The starting design was a helical minibinder of 63 residues, lying with its first and third helices against the chaperone protein HscB from Taylorella. All structures and binding effects described here were computed, not measured.

Target sequence: MNYFELLKVPQKFEIDEVELENAWREATSKVHPDRFATASASEKKVALSWASLINEAYSKLKNDATRGFYLCELNDINLNTPVSGEFLATQMLWHEQLEEYSNDKPKLRTLANEINEKKSDLIACITELIDHKADYEKAFSKLQQLQYIQKILSLIESRL

Starting design: MSFKDFKSPEELTDALLEDQREILEEHYGEEEVKKIIEYLRKNPEALFDVTIEILTYIAEKRQ

Predicted starting complex, target first:
Amino acid sequence: MNYFELLKVPQKFEIDEVELENAWREATSKVHPDRFATASASEKKVALSWASLINEAYSKLKNDATRGFYLCELNDINLNTPVSGEFLATQMLWHEQLEEYSNDKPKLRTLANEINEKKSDLIACITELIDHKADYEKAFSKLQQLQYIQKILSLIESRL
Amino acid sequence: MSFKDFKSPEELTDALLEDQREILEEHYGEEEVKKIIEYLRKNPEALFDVTIEILTYIAEKRQ
């Protein structure tokens, strides 16, 4: 059983976020403690294990990068390759700009906008590779970039 | 991200079935438990709903 099957949502990179949230709410309601008030210790343990698993599944599928990597693993793609030297140079540039703009919120917003445009392009590319071409190997390198972009955007947001 | 935070669908199913076996053995005969476990292993998409049905049935029987 995989997390898409658990939540009864399509096994795809492109998702409907409202559909995913509704699936999570429905599943969590089925394991609500009130339903098992008279349950044995073993039965309560099973219900708690399911509640934990439902939340893990939602967390994994809600985030674009972790959802993409999960799809790669489900298709036997688990690469241990470094990011490209070109993208490594981009990472270094963005960190330098983040440090330079640390006290300049207008410049931080401009940097965030630039990085968000790159994020949108990556998401469109990964969607095509996974959902239309089933090219998980090429998608994996794009997902590594997306994961880094999520981290740098989070860092920028914390300073705004 | 490329390291061992992935549990395969089979490993996940096996872990959940082990917990379910304990409960089933308290309430059903050995052959019934075997049939239920074989069904769920072949139909892992049903595992959550069937587990909740069993737990609900057991709770209702206690009243």
């Amino acid at each position: 059983m995989n997390y898409f099957e658990l939540l009864k949502v399509p096994q795809k990179f492109e998702i409907d976020e409202v559909e995913l949230e509704n699936a999570w709410r429905e599943a969590t309601s089925k394991v609500h403690p009130d339903r098992f008030a008279t349950a044995s210790a073993s039965e309560k343990k099973v219900a708690l294990s399911w509640a934990s698993l439902i939340n893990e599944a939602y967390s994994k599928l809600k985030n674009d990068a972790t959802r993409g990597f999960y799809l790669c693993e489900l298709n036997d793609i688990n690469l241990n390759t470094p990011v490209s030297g070109e993208f490594l140079a981009t990472q270094m540039l963005w960190h330098e700009q983040l440090e330079e703009y640390s006290n300049d919120k207008p410049k931080l917003r401009t940097l965030a906008n630039e990085i968000n445009e790159k994020k949108s392009d990556l998401i469109a590319c990964i969607t095509e590779l996974i959902d239309h071409k089933a090219d998980y190997e090429k998608a994996f390198s794009k997902l590594q970039q997306l994961q880094y972009i999520q981290k740098i955007l989070s860092l920028i947001e914390s300073r705004l | 991200m490329s390291f061992k935070d992935f549990k395969s669908p089979e490993e996940l199913t096996d872990a959940l079935l082990e917990d379910q076996r304990e409960i089933l053995e308290e309430h059903y005969g050995e052959e019934e438990v075997k049939k239920i476990i074989e069904y769920l292993r072949k139909n892992p998409e049903a595992l959550f709903d069937v587990t909740i049905e069993i737990l609900t049935y057991i709770a209702e029987k206690r009243q």

On helix 1, the binder's L12 and L16 met target L53, and D19 paired with target K45. On helix 3, F48 sat among target A27, K30, V31, W50 and I54, while D49 formed salt bridges to target K8 and K30, and R62 to target E43. This design was the first template, meaning the best so far, on which each mutant was built.

## M1S+T13L

Binder M1, in a loop, had no lasting contact, and T13 on helix 1 only grazed the target's M1. With M1S+T13L, predicted binding suffered badly. The mutant could not be placed reliably, which such sparse original contacts did not explain.

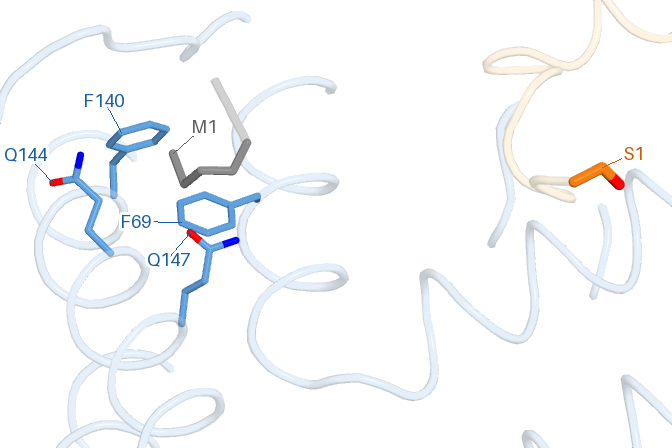
M1S overlaid on the template's pose, with the old side chain gray, the new one orange, and target F69, F140, Q144 and Q147 blue. Dashes in these pictures mark polar contacts in a single prediction; some don't hold up in repeat predictions, and the text doesn't count them.

## L12V+E22D

Both edits shortened helix 1 side chains: L12 had rested on target L53, and E22 had skimmed target S42. The variant looked like a much worse binder than the template in the prediction. No dependable pose emerged, perhaps because valine could not reach L53, though both replacements also favor helices less.

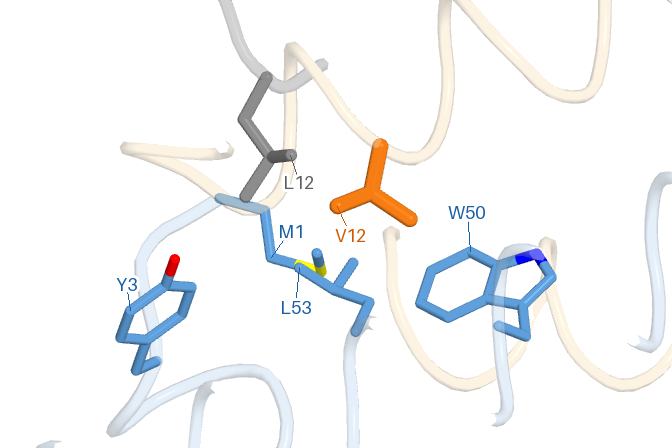
L12V overlaid on the template's pose, beside target M1, Y3, W50 and L53.

## D49F+I58Y

On helix 3, D49 had bridged target K8 and K30, while I58 hardly reached target E43. The resulting binder was predicted to be far looser than the template. Its placement was uncertain. Taking an acid away from two lysines was the likelier cause, although the edits were not separated.

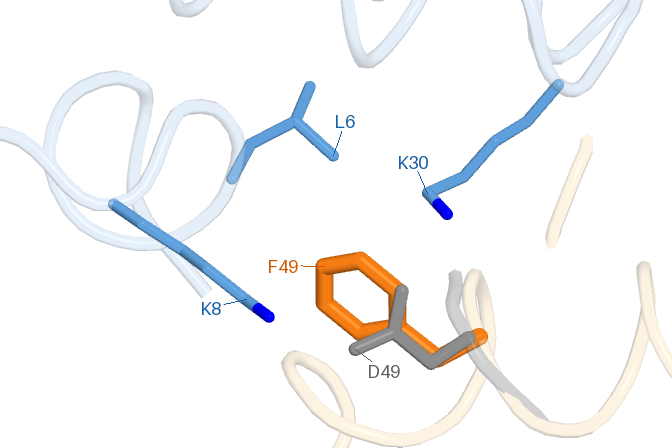
D49F with target L6, K8 and K30.

## T56D

Binder T56, on helix 3, had made a hydrogen bond to target R35. With T56D, modelled binding improved. The aspartate formed a salt bridge to the same arginine, and a close approach between binder E26 and target E43, both acids, disappeared. A full negative charge probably suited the guanidinium better than a hydroxyl had. This mutant became the template.

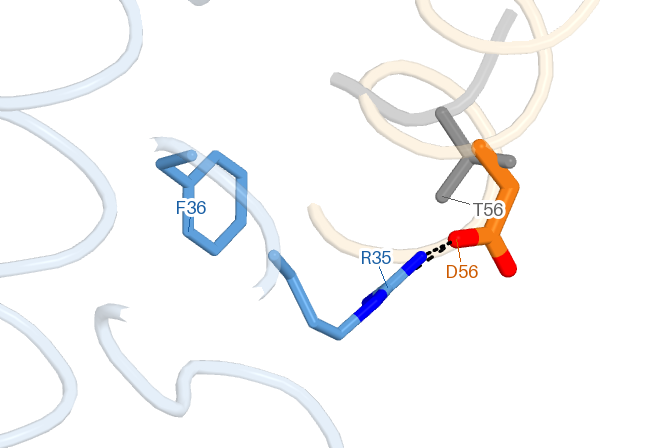
T56D with target R35 and F36.

## I23L+F48M

Binder I23 had lain across target S42, E43 and V46, and F48 had filled the hydrophobic site beside target W50. The variant looked far worse than the template in computed binding. L23 kept the same partners, but M48 lost target K30 and V31 while retaining A27, W50 and I54. That pointed to the missing ring, without clearing I23L.

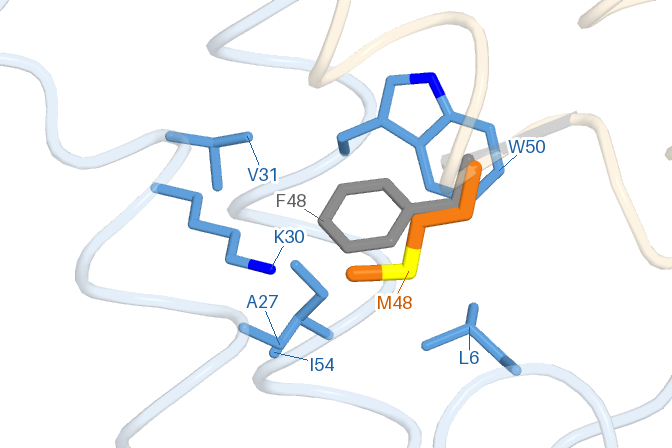
F48M with target L6, A27, K30, V31, W50 and I54.

## D19W

On helix 1, D19 had both leaned on target K45 and paired with its charge. The tryptophan mutant was predicted to bind much more loosely. W19 settled against target S49 instead, and binder E26 again came close to target E43. A bulky aromatic seemed a poor substitute for an acid beside this polar patch.

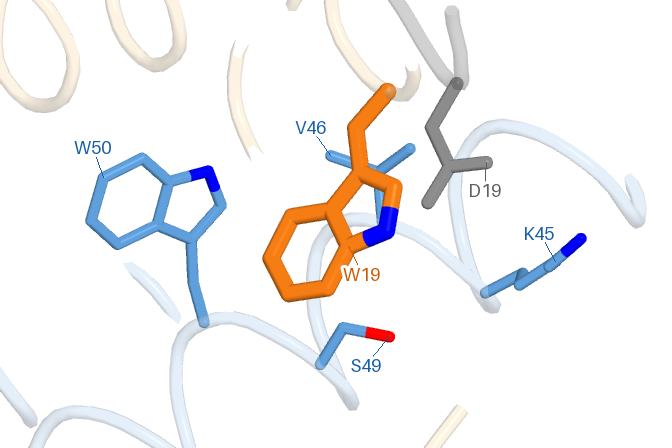
D19W with target K45, V46, S49 and W50.

## F48L+I58L

Binder F48 had spanned target A27, K30, V31, W50 and I54, whereas I58 only brushed target E43. With leucine at both positions, predicted binding fell sharply. L48 reached only target W50. L58 now lay against target E43, and binder D49 gained a salt bridge to target K30, but these apparently could not make up for an underfilled site.

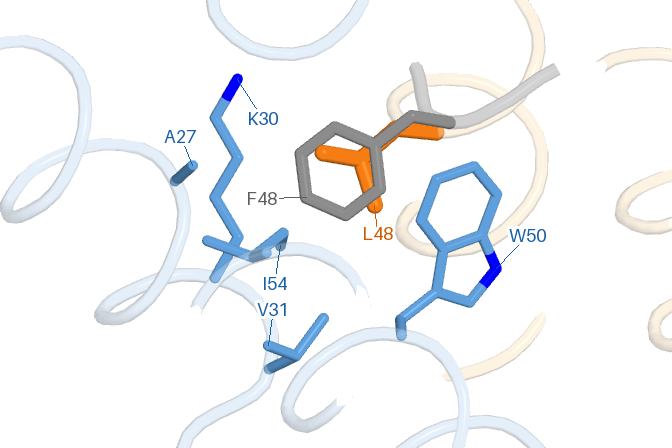
F48L with target A27, K30, V31, W50 and I54.

## F3W+L16R+D19A+P44N

Binder loop residue F3 had contacted target M1, N2, Y3, L6, L53 and E56, with a backbone hydrogen bond to the last. L16 had covered target W50 and L53, D19 had paired with target K45, and P44 had grazed target M1. This variant looked like a much poorer binder in the model. It found no convincing pose. Putting charged arginine against a hydrophobic surface was one plausible cause among the four edits.

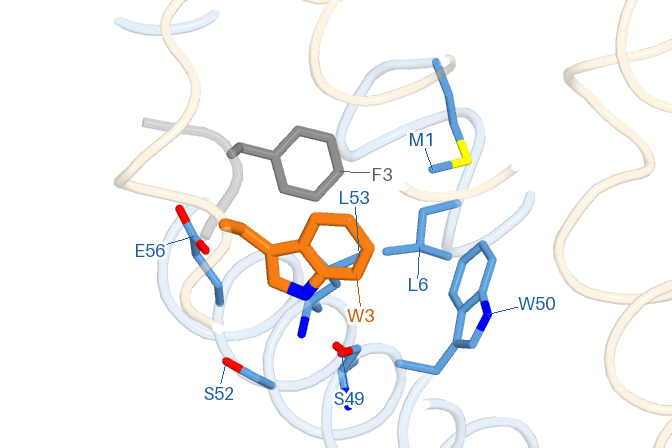
F3W overlaid on the template's pose, near target M1, L6, L53 and E56.

## F3W+D19E+Q20L+T51S

Binder F3 had lain by the target's N-terminus, and D19 against target K45. Q20 had just reached target V46, and T51 target V46 and W50. Together, the edits gave a binder predicted to be tighter than the template.

W3 moved onto target S49, S52 and L53, E19 exchanged the salt bridge for a hydrogen bond to target S49, and S51 tucked against target W50. L20 made no persistent contact. Binder F48 added target L6, and D49 gained a salt bridge to target K30, which I52 no longer touched. A closer fit around target S49 and W50 may have helped, but no single edit could be credited. All four were carried forward.

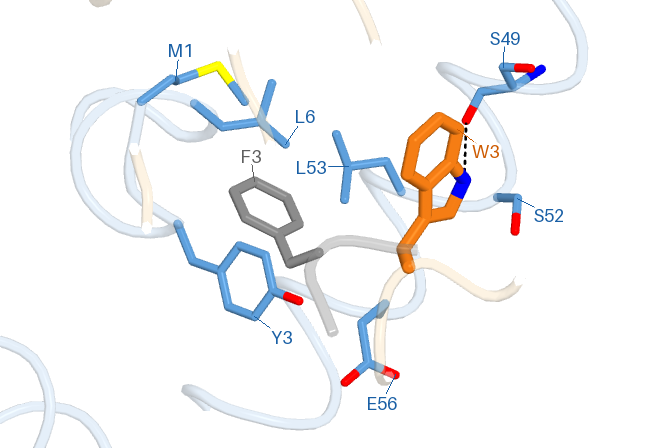
F3W with target M1, Y3, S49, S52 and L53.

## P9Y

At the start of helix 1, P9 had nestled against target M1, N2 and L74, sharing a backbone hydrogen bond with that methionine. With P9Y, computed binding suffered greatly. The tyrosine met target Y3, Y70 and L74, the hydrogen bond vanished, and binder L12 lost target M1. Compact proline probably let the two backbones approach as tyrosine could not.

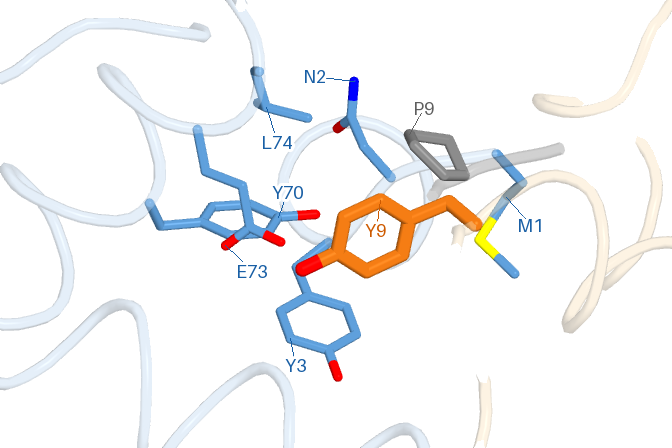
P9Y with target M1, N2, Y3, Y70 and L74.

## L16F+K35A

Binder L16 had sat on target W50 and L53, while K35, on helix 2, had no regular partner. The variant looked better than the template in predicted binding. F16 kept both contacts and added target S49. Binder F6 gained target Y70 and E73, L12 lost target M1, and E45 no longer sat near the like-charged target E5. The broader ring was the likelier contributor, though it was not tested alone. Both edits entered the template.

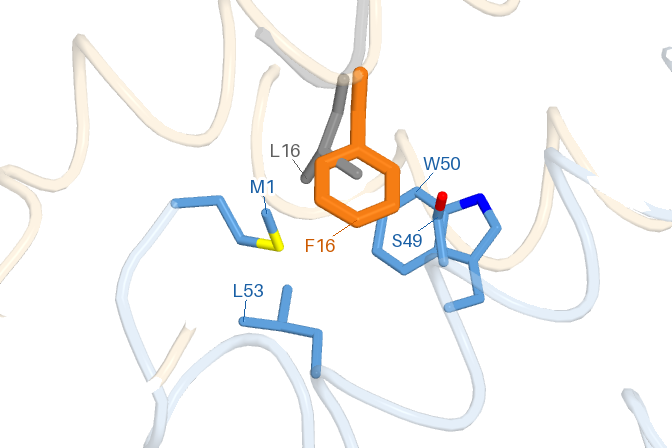
L16F with target M1, S49, W50 and L53.

## T13M+D49W

Binder T13 had hydrogen-bonded to the backbone of target M1, and D49 had held target K8 and K30. The resulting binder was expected to be far looser. No trustworthy pose was found, plausibly because two specific polar contacts had been traded for hydrophobic bulk.

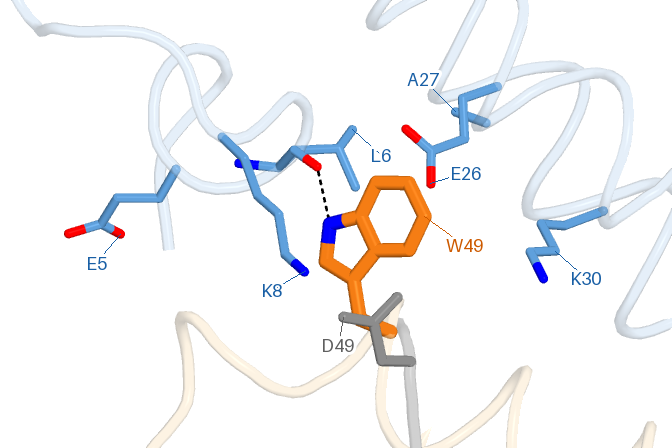
D49W with target E5, L6, K8 and K30.

## I23V+S51K

Binder I23 had touched target S42, E43 and V46, and S51 had fitted against target W50. With I23V+S51K, predicted binding dropped steeply. The complex had no well-defined arrangement. A long, charged lysine may have crowded the tryptophan, though this pair alone could not assign blame.

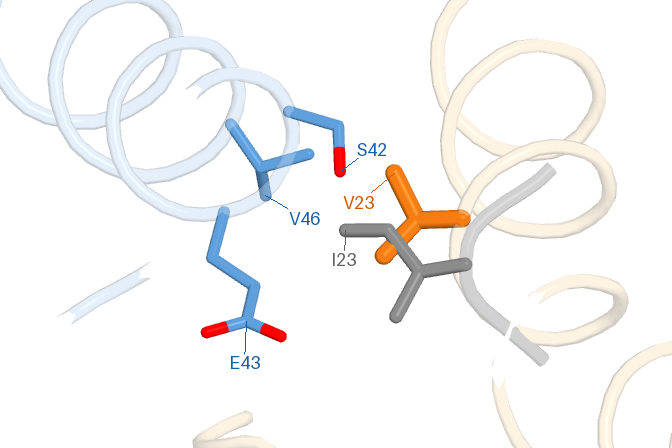
I23V overlaid on the template's pose, beside target S42, E43 and V46.

## K4L+F6W+P9S+F16I

In the binder's loop, K4 had been free of the target and F6 had rested on target Y70 and E73. P9 had held the target's N-terminus, and F16 had covered target S49, W50 and L53. The modelled variant looked like a far worse binder.

The pose shifted: L4 and W6 made only glancing contacts, S9 made no lasting ones, and I16 lost target L53. Binder T13 lost its hydrogen bond, I23 left target V46, and E19 swung from target S49 to S42 and K45. The edits probably unseated the start of helix 1.

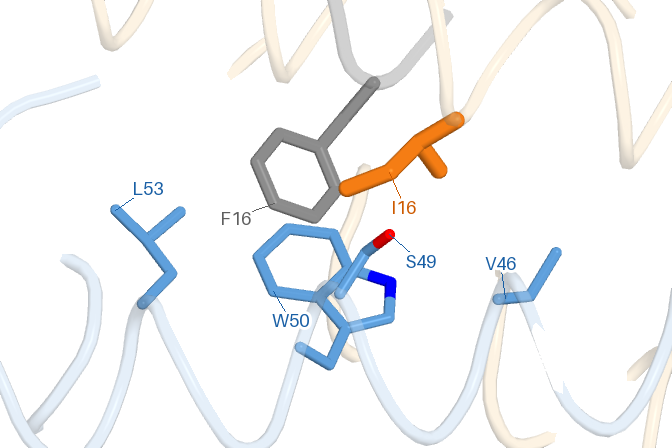
F16I with target V46, S49, W50 and L53.

## F48R

Binder F48 had been surrounded by target L6, A27, K30, V31, W50 and I54. Arginine there gave a binder predicted to be much looser than the template. It could not be docked with any certainty, most likely because this largely nonpolar site could not accommodate a buried charge.

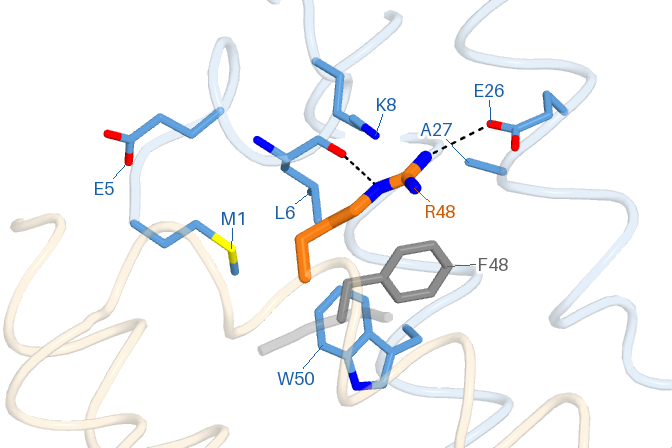
F48R with target L6, K8, E26, A27 and W50.

## I23V+A59E

Binder I23 had contacted target S42, E43 and V46, while A59, late in helix 3, had no consistent partner. With I23V+A59E, predicted binding improved. V23 gave up target V46, and E59 hydrogen-bonded to target T38 despite lying near the acidic target E43. Binder E26 and H27 gained hydrogen bonds to target S42 and E43 respectively, and E19 leaned on target K45. The new polar contacts may have outweighed the repulsion, and both edits were kept. Valine's acceptance here also made S51K the stronger suspect in the earlier pair.

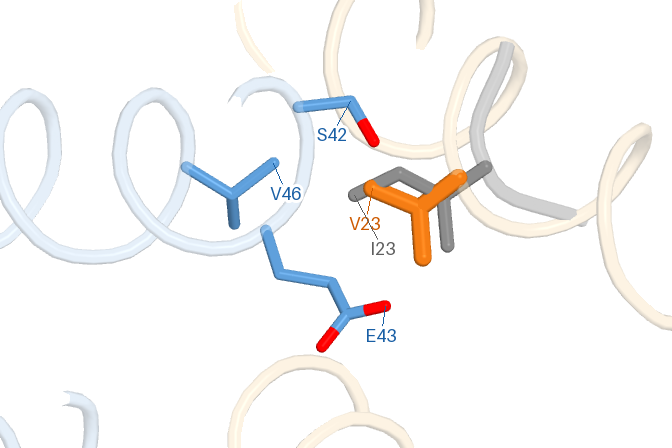
I23V with target S42, E43 and V46.

## D49Q+R62Y

Binder D49 had formed salt bridges with target K8 and K30, and R62 with target E43. The variant looked far worse than the template in computed binding. It had no reliable pose, presumably because charge pairing had been removed at two places along helix 3.

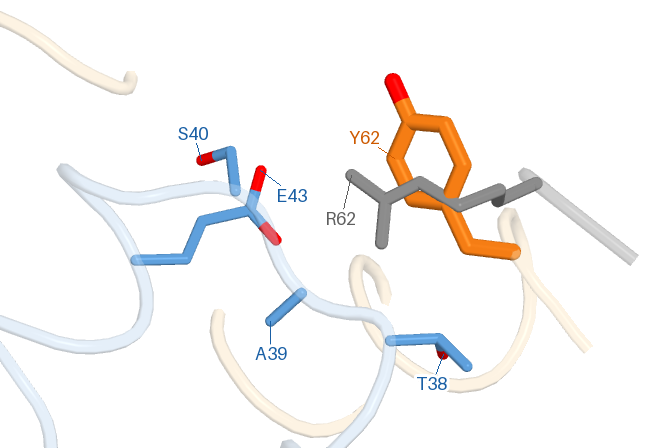
R62Y overlaid on the template's pose, beside target T38, A39, S40 and E43.

## The design and its target

The best design combined F3W+L16F+D19E+Q20L+I23V+K35A+T51S+T56D+A59E. It was predicted to bind far better than the start, with a confidently modelled interface.

Final design: MSWKDFKSPEELTDAFLEELREVLEEHYGEEEVKAIIEYLRKNPEALFDVSIEILDYIEEKRQ

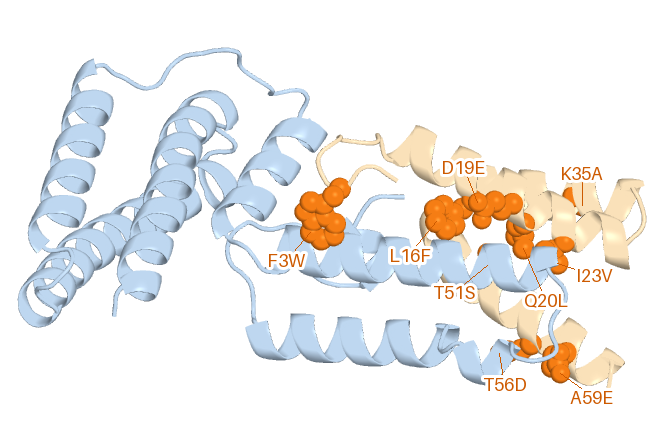
The whole final complex, with the target pale blue, the binder pale orange, and side chains that differ from the start as orange spheres.

The predictions favored a hydrophobic centre around target W50 and L53, supplied by phenylalanines at binder positions 48 and 16, leucines at 12 and 47, and a small residue at 51. At one edge, binder P9 and T13 held the target's N-terminal backbone, with F6 alongside on target Y70, E73 and L74.

Around that centre they favored complementary polar groups: binder D49 for target K8 and K30, D56 for target R35, an acid at 19 near target K45 and S49, and R62 for target E43. Of the gains, only T56D was isolated. The clearest things to avoid were arginine at 48 and bulky aromatics at 9 or 19. Combined edits also argued against aliphatic replacements at 48, positive charges at 16 or 51, and losing the acid at 49.